# Side-chain replacements in an antibody Fv modelled against a Pseudomonas DUF7668 domain-containing protein

Target sequence: MESHKILDMICKVVSLLSSEEYDELEKLTSGTRLSSQELKQAILEYGEKICPLPPEALREVIIINICGSNHKSWSVTCPLWTDSKERSDLTIEMTIKENYPEDITVEIDNIHAL

Starting Fv: VH: QVQLQESGPGLVKPSETLSLTCTVSGGSSSISGRNWGWIRQPPGKGLEWIGSIINGESTYYNPSLKSRVTISVDTSKNQFSLKMNSMTAADTAVYYCARLRGLYDARRRRLLHRKIPYWGQGTLVTVSS VL: QSALTQPPSVSGAPGQRVAISCTGSSANIGGGYGVHWYQQLPRTAPKLLIYGNSKRPSGVPDRFSGSQSGTSASLVITGLQPEDEADYFCQSSEGSGRVLVFGTGTKVTVL

Computed backbone of the complex, before any changes:
């Protein structure tokens, strides 16, 4: 149940990246940690267009429960695919939190190459 | 997959302007959202970066060539071009177009490196009177 | 504009190890900009061999390895094969990452 909600959020973030909807991504993340404009700059410098996660990509997502928090939270490491259907060497890092039932929030922590 | 093809004259007279075009095809190859460059190699010598165009918009040039080089795009033809004025015999070289990729550290707002994963086959340009 | 310095040539017998140095400055390699390596076979375009100091693209054998320390980098070829005979160029960046600089090139000869 919880992993389904986490995966839905991950796919939503990547979908917004692939459609280049950075204003919507900023609203979704509230601009905390890494802003959507900082993320946009990194993707532009990389020089590829990001595509939605293919089904096989979900097996490569790393989700780690963060212990010791008052709210349920998870650290997520998600590799990105390009529109040539290749796995890129870019990885996006996120923190997903469940503050209340049905209140799932996300922050972008970083983007880097492995 | 991605293919880059240089086209233009093989012979240019001294003091005239070189104009080369790179046609990009295959795969996911649109000019927009991607980074492109020109590199040259005099016969029997090393590689020299000429310039880059980032996201089809921002240009950066080798400081030693900057005064006589222009890189531009034509998105309707999926091409980018090099124009180099005032050619001399020292400009005789194989000219390569290339696709670039950069690693940008978003937290530090710093470009860490730029690599060249795809190269055209090269075209020899001779400058001769 | 600076160039990165490489030895003009190195040689080895099949199966041996060769190393190619790439010496830069604080403006490029020493400034934290990554080092890439290209293999150029005769009359062909260069091909990316190593990127980000030590990473291999898909299809590059693990007998090719790269490293970086201080203002210098190194490409090592172990188990030298006849098809490794080529020119090798290092490349880094300077000018806030916007200016690309190449090494002077090294011819590898397989004896």
């Amino acid at each position: 149940m919880e992993s389904h909600k986490i995966l839905d959020m991950i796919c939503k973030v990547v979908s917004l990246l692939s459609s280049e909807e950075y204003d919507e991504l900023e609203k979704l993340t509230s601009g905390t940690r890494l802003s959507s404009q900082e993320l946009k700059q990194a993707i532009l410098e990389y020089g590829e267009k990001i595509c939605p996660l293919p089904p096989e990509a979900l097996r490569e997502v790393i989700i780690i429960n963060i212990c010791g928090s008052n709210h349920k939270s998870w650290s997520v490491t998600c590799p990105l695919w390009t529109d040539s259907k290749e796995r890129s060497d870019l990885t996006i890092e996120m923190t997903i939190k469940e503050n209340y039932p049905e209140d799932i929030t996300v922050e972008i922590d970083n983007i880097h190459a492995l | 997959q991605v293919q880059l093809q240089e086209s233009g004259p093989g012979l240019v007279k001294p003091s005239e302007t070189l104009s080369l075009t790179c046609t990009v095809s295959g795969g996911s190859s649109s000019i927009s959202g991607r980074n492109w460059g020109w590199i040259r190699q005099p016969p029997g010598k090393g590689l020299e970066w000429i310039g880059s165009i980032i996201n089809g918009e921002s240009t950066y040039y080798n400081p030693s060539l900057k005064s006589r080089v222009t890189i531009s795009v034509d998105t309707s033809k999926n091409q980018f071009s090099l124009k180099m004025n005032s050619m001399t015999a020292a400009d005789t070289a194989v000219y390569y177009c290339a696709r670039l990729r950069g690693l940008y550290d978003a937290r530090r707002r710093r470009l860490l490196h730029r690599k060249i994963p795809y190269w055209g086959q090269g075209t020899l340009v001779t400058v001769s009177s | 504009q600076s160039a990165l310095t490489q030895p003009p040539s190195v040689s080895g017998a099949p199966g041996q190890r060769v190393a190619i140095s790439c010496t830069g400055s604080s403006a490029n390699i020493g400034g934290g900009y990554g080092v890439h390596w290209y293999q150029q076979l005769p009359r062909t375009a260069p091909k990316l061999l190593i990127y980000g100091n030590s990473k291999r693209p898909s299809g590059v054998p693990d007998r090719f390895s790269g490293s970086q320390s201080g203002t210098s980098a190194s490409l090592v070829i172990t188990g030298l094969q006849p098809e490794d005979e080529a020119d090798y160029f290092c490349q880094s960046s300077e000018g806030s990452g916007r200016v690309l600089v190449f090494g002077t090139g090294t011819k590898v000869t397989v004896l």

The site comprised a helical face running from Glu38 to Tyr46, the adjoining Gly47 and Glu48, loops bearing Asp83 and Asp89, and the C-terminal stretch from Asp109 to Leu114. It was acidic, and the starting antibody met it mainly through an arginine-rich CDR-H3.

All structures and binding outcomes here were computed by structure prediction, and none was measured. Antibody residues carry the prefix H: (heavy) or L: (light) and are numbered sequentially along each chain; unprefixed residues are the target's. Each variant was made from, and compared with, the parent sequence, meaning the best design up to that point.

## CDR-H3 across the helix and C-terminal strand

Changing H:arginine 99 to histidine and H:leucine 103 to aspartate made predicted binding much stronger. Position 99 gave up its salt bridge to Glu48, while H:Asp103 kept the leucine's contact with Ala113 and added a hydrogen bond to its backbone. Nearby, H:Asp105 and H:Ala106 gained hydrogen bonds to Asn110, suggesting that the loop sat better along the strand. This variant became the parent sequence.

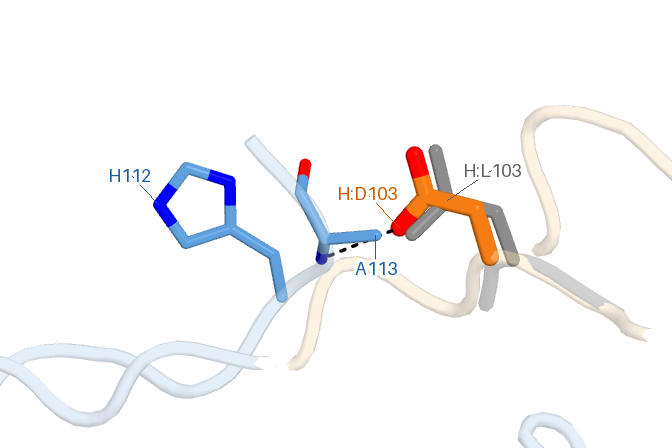
H:leucine 103 to aspartate beside His112 and Ala113, with the old side chain gray, the new one orange and target residues blue. Dashes in these pictures mark polar contacts in a single prediction; the text follows the consensus of the predictions, so the two can differ.

Replacing H:asparagine 55 with glycine, H:arginine 107 with alanine, H:leucine 111 with glycine and H:arginine 114 with alanine was predicted to be severely damaging. No reliable complex emerged. The truncations removed side chains that had met Leu44, Asn110 and Glu45, including a salt bridge to Glu45, but their individual costs could not be separated.

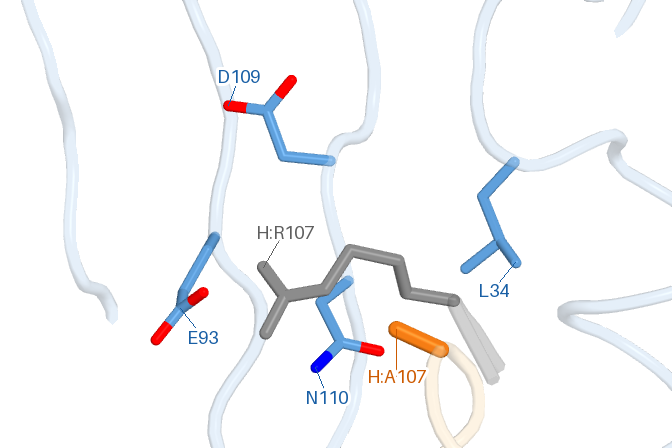
H:arginine 107 to alanine, with Leu34, Glu93, Asp109 and Asn110.

The modelled interaction got stronger with H:tyrosine 104 to phenylalanine, H:arginine 114 to tyrosine and L:serine 96 to asparagine. H:Phe104 lacked the tyrosine's hydrogen bond to Glu38 but still lay against Gln41, Ala42 and Glu45, so the ring seemed to matter more than the hydroxyl. H:Tyr114 hydrogen-bonded to Glu45 in place of a salt bridge, and L:Asn96 made no lasting contact. The contacts did not account for the gain; all three replacements were carried forward.

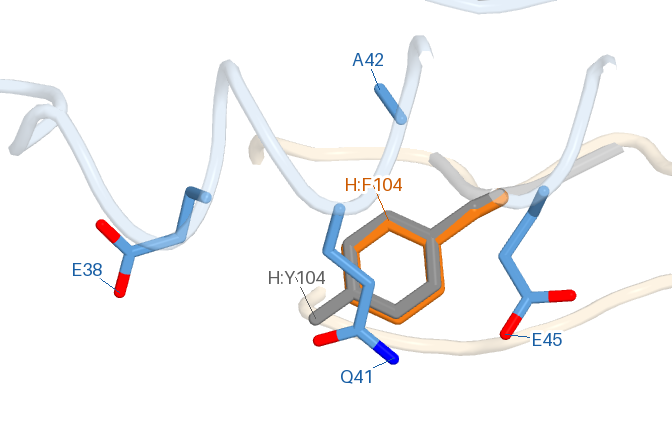
H:tyrosine 104 to phenylalanine, with Glu38, Gln41, Ala42 and Glu45.

A variant with H:arginine 101 to aspartate, H:phenylalanine 104 to leucine and L:tyrosine 51 to arginine was predicted to impair binding greatly. Its placement was uncertain. Aspartate put a negative charge where arginine had paired with Glu48, a plausible source of repulsion, and the rings resting on the helix and on Asp89 were also removed.

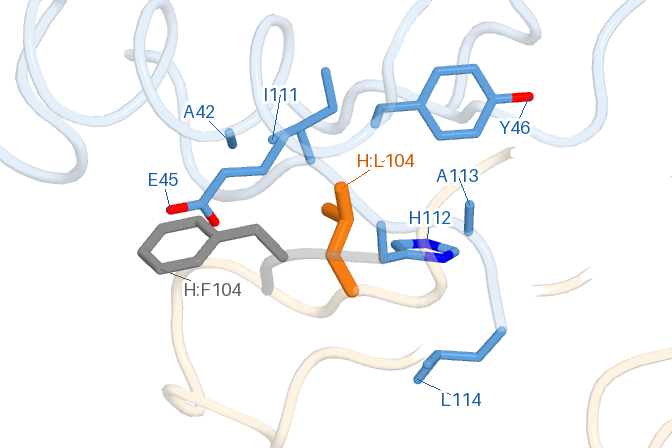
H:phenylalanine 104 to leucine, with Ala42, Glu45, Tyr46 and Ile111 through Leu114.

Together, H:serine 29 to glycine, H:arginine 107 to alanine, H:proline 117 to valine and L:valine 99 to threonine were predicted to be helpful. H:Ala107 preserved the contact and backbone hydrogen bond with Asn110, so the long arginine appeared dispensable. The other positions had no persistent target contact before or after, although H:Arg34 gained a salt bridge to Asp83. No single replacement could be credited, and the set became the parent sequence.

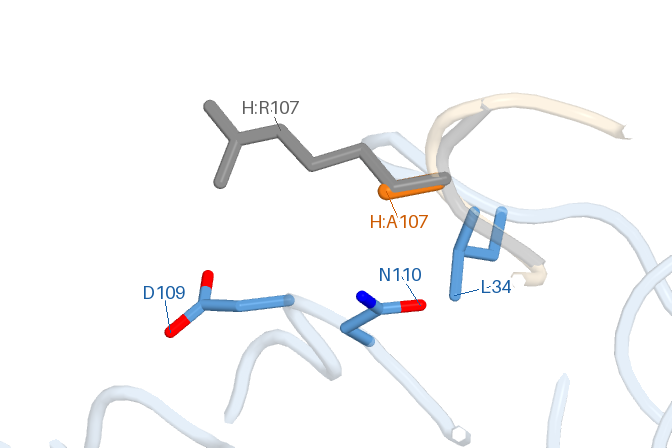
H:arginine 107 to alanine, with Leu34, Asp109 and Asn110.

Predicted binding was far weaker after H:glycine 102 to tryptophan and H:alanine 107 to asparagine. The model found no convincing arrangement. Glycine had formed a backbone-to-backbone hydrogen bond with Glu45, a close approach that probably left little room for a side chain; the effect of asparagine beside Asn110 was unresolved.

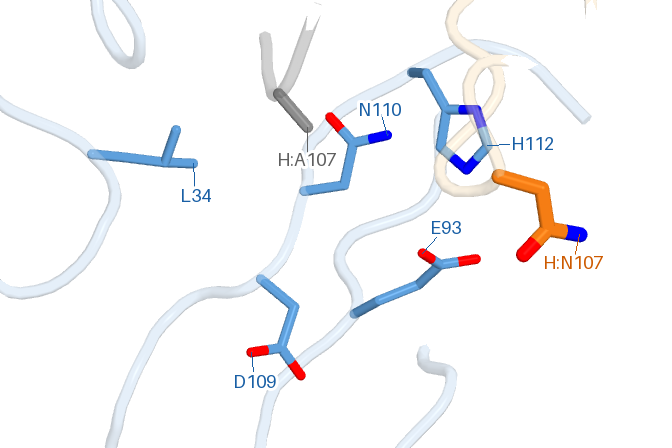
H:alanine 107 to asparagine, overlaid on the parent pose, with Leu34, Glu93, Asp109, Asn110 and His112.

Combining H:glycine 102 to glutamate, H:phenylalanine 104 to histidine and L:tyrosine 51 to valine was predicted to be very harmful. Docking was again unreliable. Glutamate brought bulk and like charge toward Glu45, histidine offered the helix a more polar ring, and valine shortened the side chain that had reached Asp89.

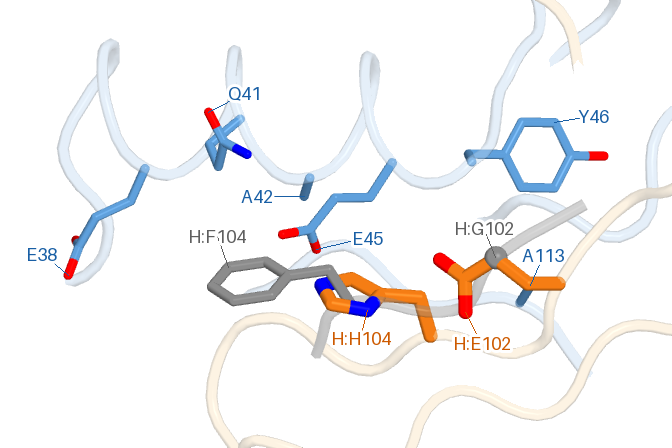
H:phenylalanine 104 to histidine and H:glycine 102 to glutamate, with Glu38, Gln41, Ala42, Glu45, Tyr46 and Ala113.

## The acidic positions Glu38, Glu45 and Glu48

With H:arginine 109 to serine and H:leucine 111 to valine, the modelled interaction got much weaker. Arginine had paired with Glu38 and hydrogen-bonded to the Arg33 backbone, while leucine had leaned on Glu45. Neither shorter side chain held a contact, and H:Ala106 also lost touch with Glu38.

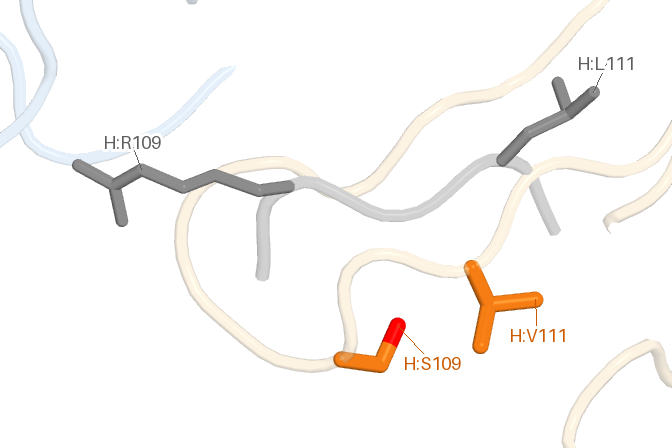
H:arginine 109 to serine and H:leucine 111 to valine, with the parent overlaid on the new pose and no target residue near enough to draw.

The pair H:arginine 101 to phenylalanine and H:glycine 102 to glutamate was predicted to be highly damaging. The antibody docked differently: instead of engaging Tyr46, Glu48 and Glu45, H:Phe101 lay against the target's Glu102 and Asp103, and H:Glu102 paired with Lys12. Exchanging a positive charge for a negative one probably disfavored the original acidic site.

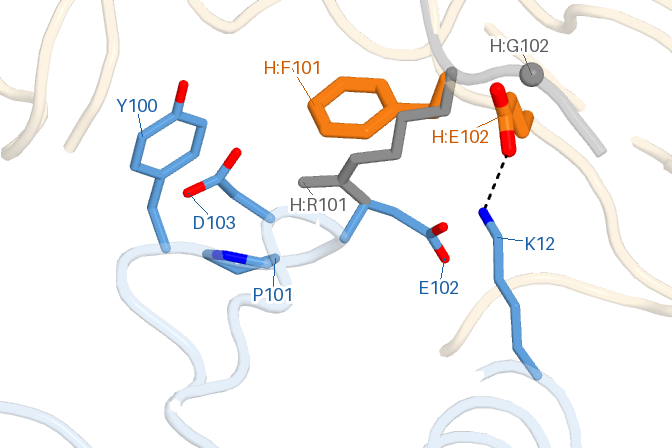
H:arginine 101 to phenylalanine and H:glycine 102 to glutamate, with the parent overlaid on the new pose and target Lys12 and Tyr100 through Asp103.

Substituting tyrosine for H:arginine 109 and leucine for L:lysine 55 made predicted binding much weaker. L:Leu55 maintained the contact with Leu114, but H:Tyr109 engaged neither Glu38 nor Arg33, and H:Ala106 again left Glu38. The resemblance to the serine variant suggested that position 109 needed a long, basic side chain.

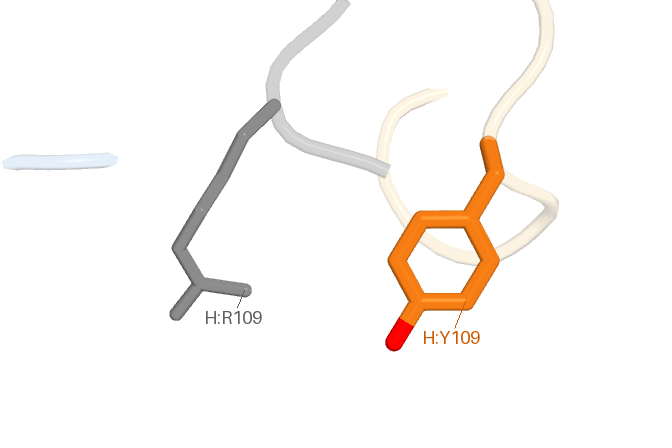
H:arginine 109 to tyrosine, with the parent overlaid on the new pose and no target residue within drawing range.

## The target's C-terminus

Changing H:glycine 33 to lysine and H:aspartate 103 to histidine was predicted to impair binding sharply. H:Lys33, replacing a residue that only grazed Gly47 and Glu48, paired with Glu20. H:His103 kept the hydrogen bond to Ala113 but now rested on Leu114. The loop appeared to slip, as H:Gly102 bonded to Tyr46 instead of Glu45 and H:Phe104 left Gln41; the H:Arg34 bridge to Asp83 also disappeared.

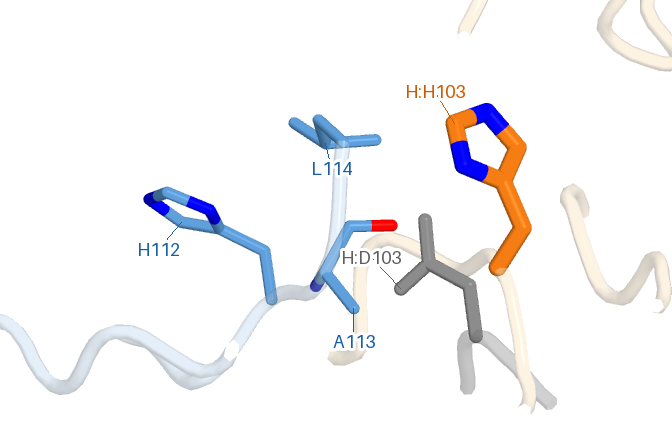
H:aspartate 103 to histidine, with His112, Ala113 and Leu114.

Predicted binding was weaker with H:histidine 99 to arginine and H:aspartate 103 to alanine. Arginine restored a salt bridge to Glu48, where histidine had by now formed a hydrogen bond. Alanine still touched Ala113 but could not hydrogen-bond through its side chain, and H:Asp105 lost contact with His112. Anchoring the strand may therefore have mattered more than the extra charge pair.

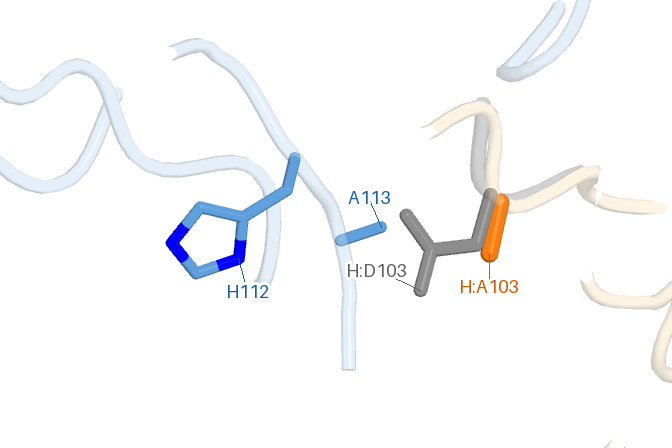
H:aspartate 103 to alanine, with His112 and Ala113.

The combination of H:aspartate 103 to alanine, H:alanine 107 to arginine and H:tyrosine 114 to valine was predicted to be strongly harmful. The complex could not be modelled with confidence. Arginine 107 had been accommodated earlier, so removing the groups that hydrogen-bonded to both Ala113 and Glu45 was the likelier cause.

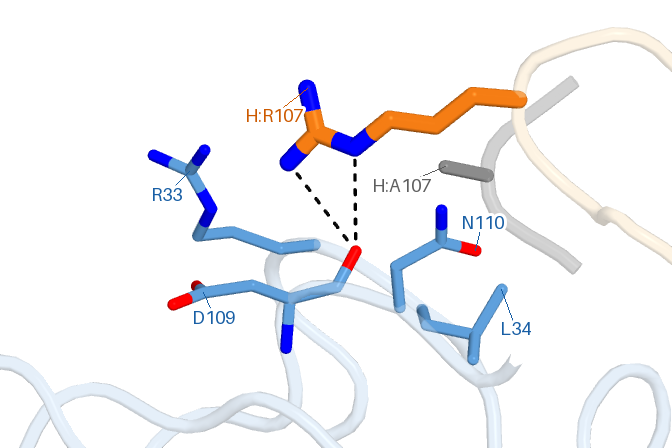
H:alanine 107 to arginine, with Arg33, Leu34, Asp109 and Asn110.

The modelled interaction got far weaker with H:aspartate 103 to glutamate, H:aspartate 105 to asparagine and H:tyrosine 118 to serine. H:Asn105 preserved the contacts with Asn110 and His112, and position 118 lost only a marginal approach to Glu86. The longer H:Glu103, however, left Ala113 and came near the like-charged Asp89, and the loop slipped toward Tyr46. Negative charge alone apparently did not suffice at 103.

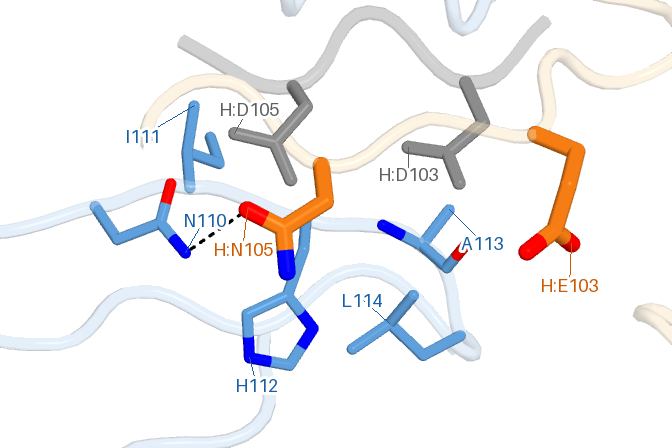
H:aspartate 105 to asparagine and H:aspartate 103 to glutamate, with Asn110 through Leu114.

Introducing phenylalanine for both H:aspartate 103 and L:arginine 98 was predicted to be very damaging. H:Phe103 traded the Ala113 hydrogen bond for contact with Leu114, and L:Phe98 lost the salt bridge to Glu45. The antibody shifted, and new H:Phe104 contacts with Tyr46, Leu90 and Ile111 evidently did not offset these losses or those in CDR-H1.

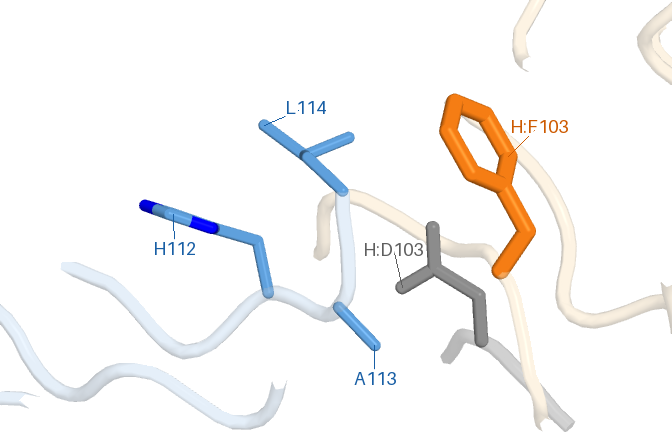
H:aspartate 103 to phenylalanine, with His112, Ala113 and Leu114.

## CDR-H1 and the rim of the site

Replacing H:asparagine 35 with proline and H:leucine 100 with isoleucine left predicted binding far weaker. No dependable binding mode was found. Proline could not donate asparagine's hydrogen bond to the Glu45 backbone and may have distorted the chain. Leucine had only brushed Tyr46, although isoleucine's branching might also have disturbed the loop.

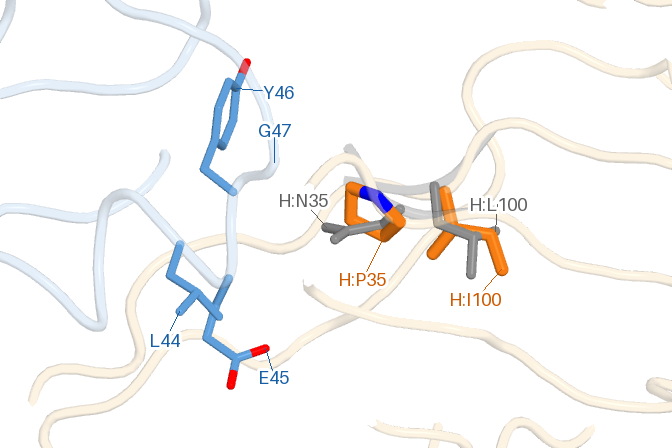
H:asparagine 35 to proline and H:leucine 100 to isoleucine, overlaid on the parent pose, with Leu44 through Gly47.

A variant with H:serine 28 to aspartate, H:arginine 109 to lysine and L:tyrosine 51 to lysine was predicted to be tolerated, leaving binding about unchanged. H:Lys109 stayed against Glu38 without arginine's salt bridge or its hydrogen bond to Arg33. Position 28 lost faint contacts with Asp83 and Ser84, and H:Arg34 released Asp83. A new salt bridge from L:Lys51 to Asp89 may have compensated. The parent sequence was retained.

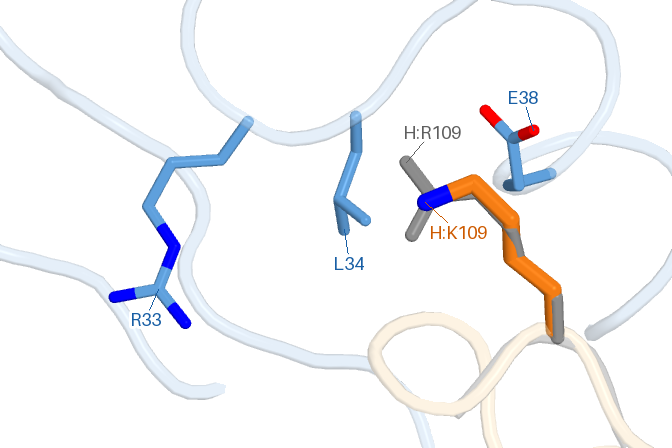
H:arginine 109 to lysine, with Arg33, Leu34 and Glu38.

## The interface as a whole

The best design carried H:Gly29, H:His99, H:Asp103, H:Phe104, H:Ala107, H:Tyr114, H:Val117, L:Asn96 and L:Thr99. Its interface was modelled confidently, and its predicted binding was much stronger than at the start.

Final Fv: VH: QVQLQESGPGLVKPSETLSLTCTVSGGSGSISGRNWGWIRQPPGKGLEWIGSIINGESTYYNPSLKSRVTISVDTSKNQFSLKMNSMTAADTAVYYCAHLRGDFDAARRRLLHYKIVYWGQGTLVTVSS VL: QSALTQPPSVSGAPGQRVAISCTGSSANIGGGYGVHWYQQLPRTAPKLLIYGNSKRPSGVPDRFSGSQSGTSASLVITGLQPEDEADYFCQSSEGNGRTLVFGTGTKVTVL

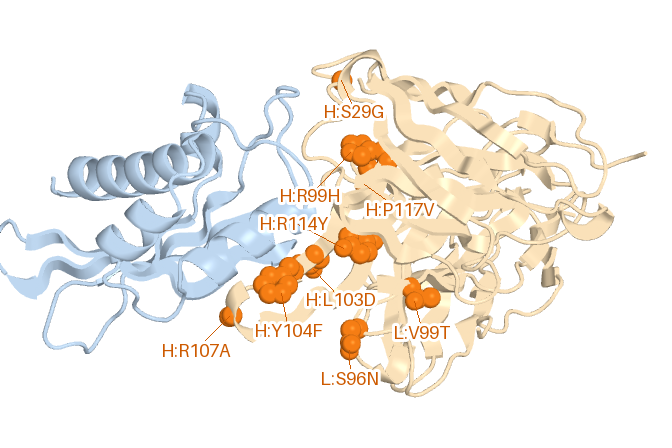
The final complex, with the target pale blue, the binder pale orange and side chains differing from the start as orange spheres.

Because replacements came in groups, preferences at single positions remained inferences. The predictions favored a CDR-H3 spanning helix and strand: glycine at H:102 against the Glu45 backbone, a phenyl ring at H:104 over Gln41, Ala42 and Glu45, and a short hydrogen-bonding aspartate at H:103 beside Ala113. H:Asp105, H:Ala106 and H:Ala107 held Asn110, with alanine sufficient at 107.

Around this core, the predictions favored basic side chains facing the target's acids: H:Arg101 and H:Arg34 at Glu48, L:Arg98 at Glu45, H:Lys115 at Asp89, and arginine or possibly lysine at H:109 by Glu38. H:Asn35, H:Leu111 and H:Tyr114 further supported Glu45. Not every salt bridge was needed, since histidine served at H:99 and tyrosine at H:114. The predictions argued against any side chain at H:102, a longer or aromatic one at H:103, proline at H:35, and loss of positive charge at H:101 or H:109.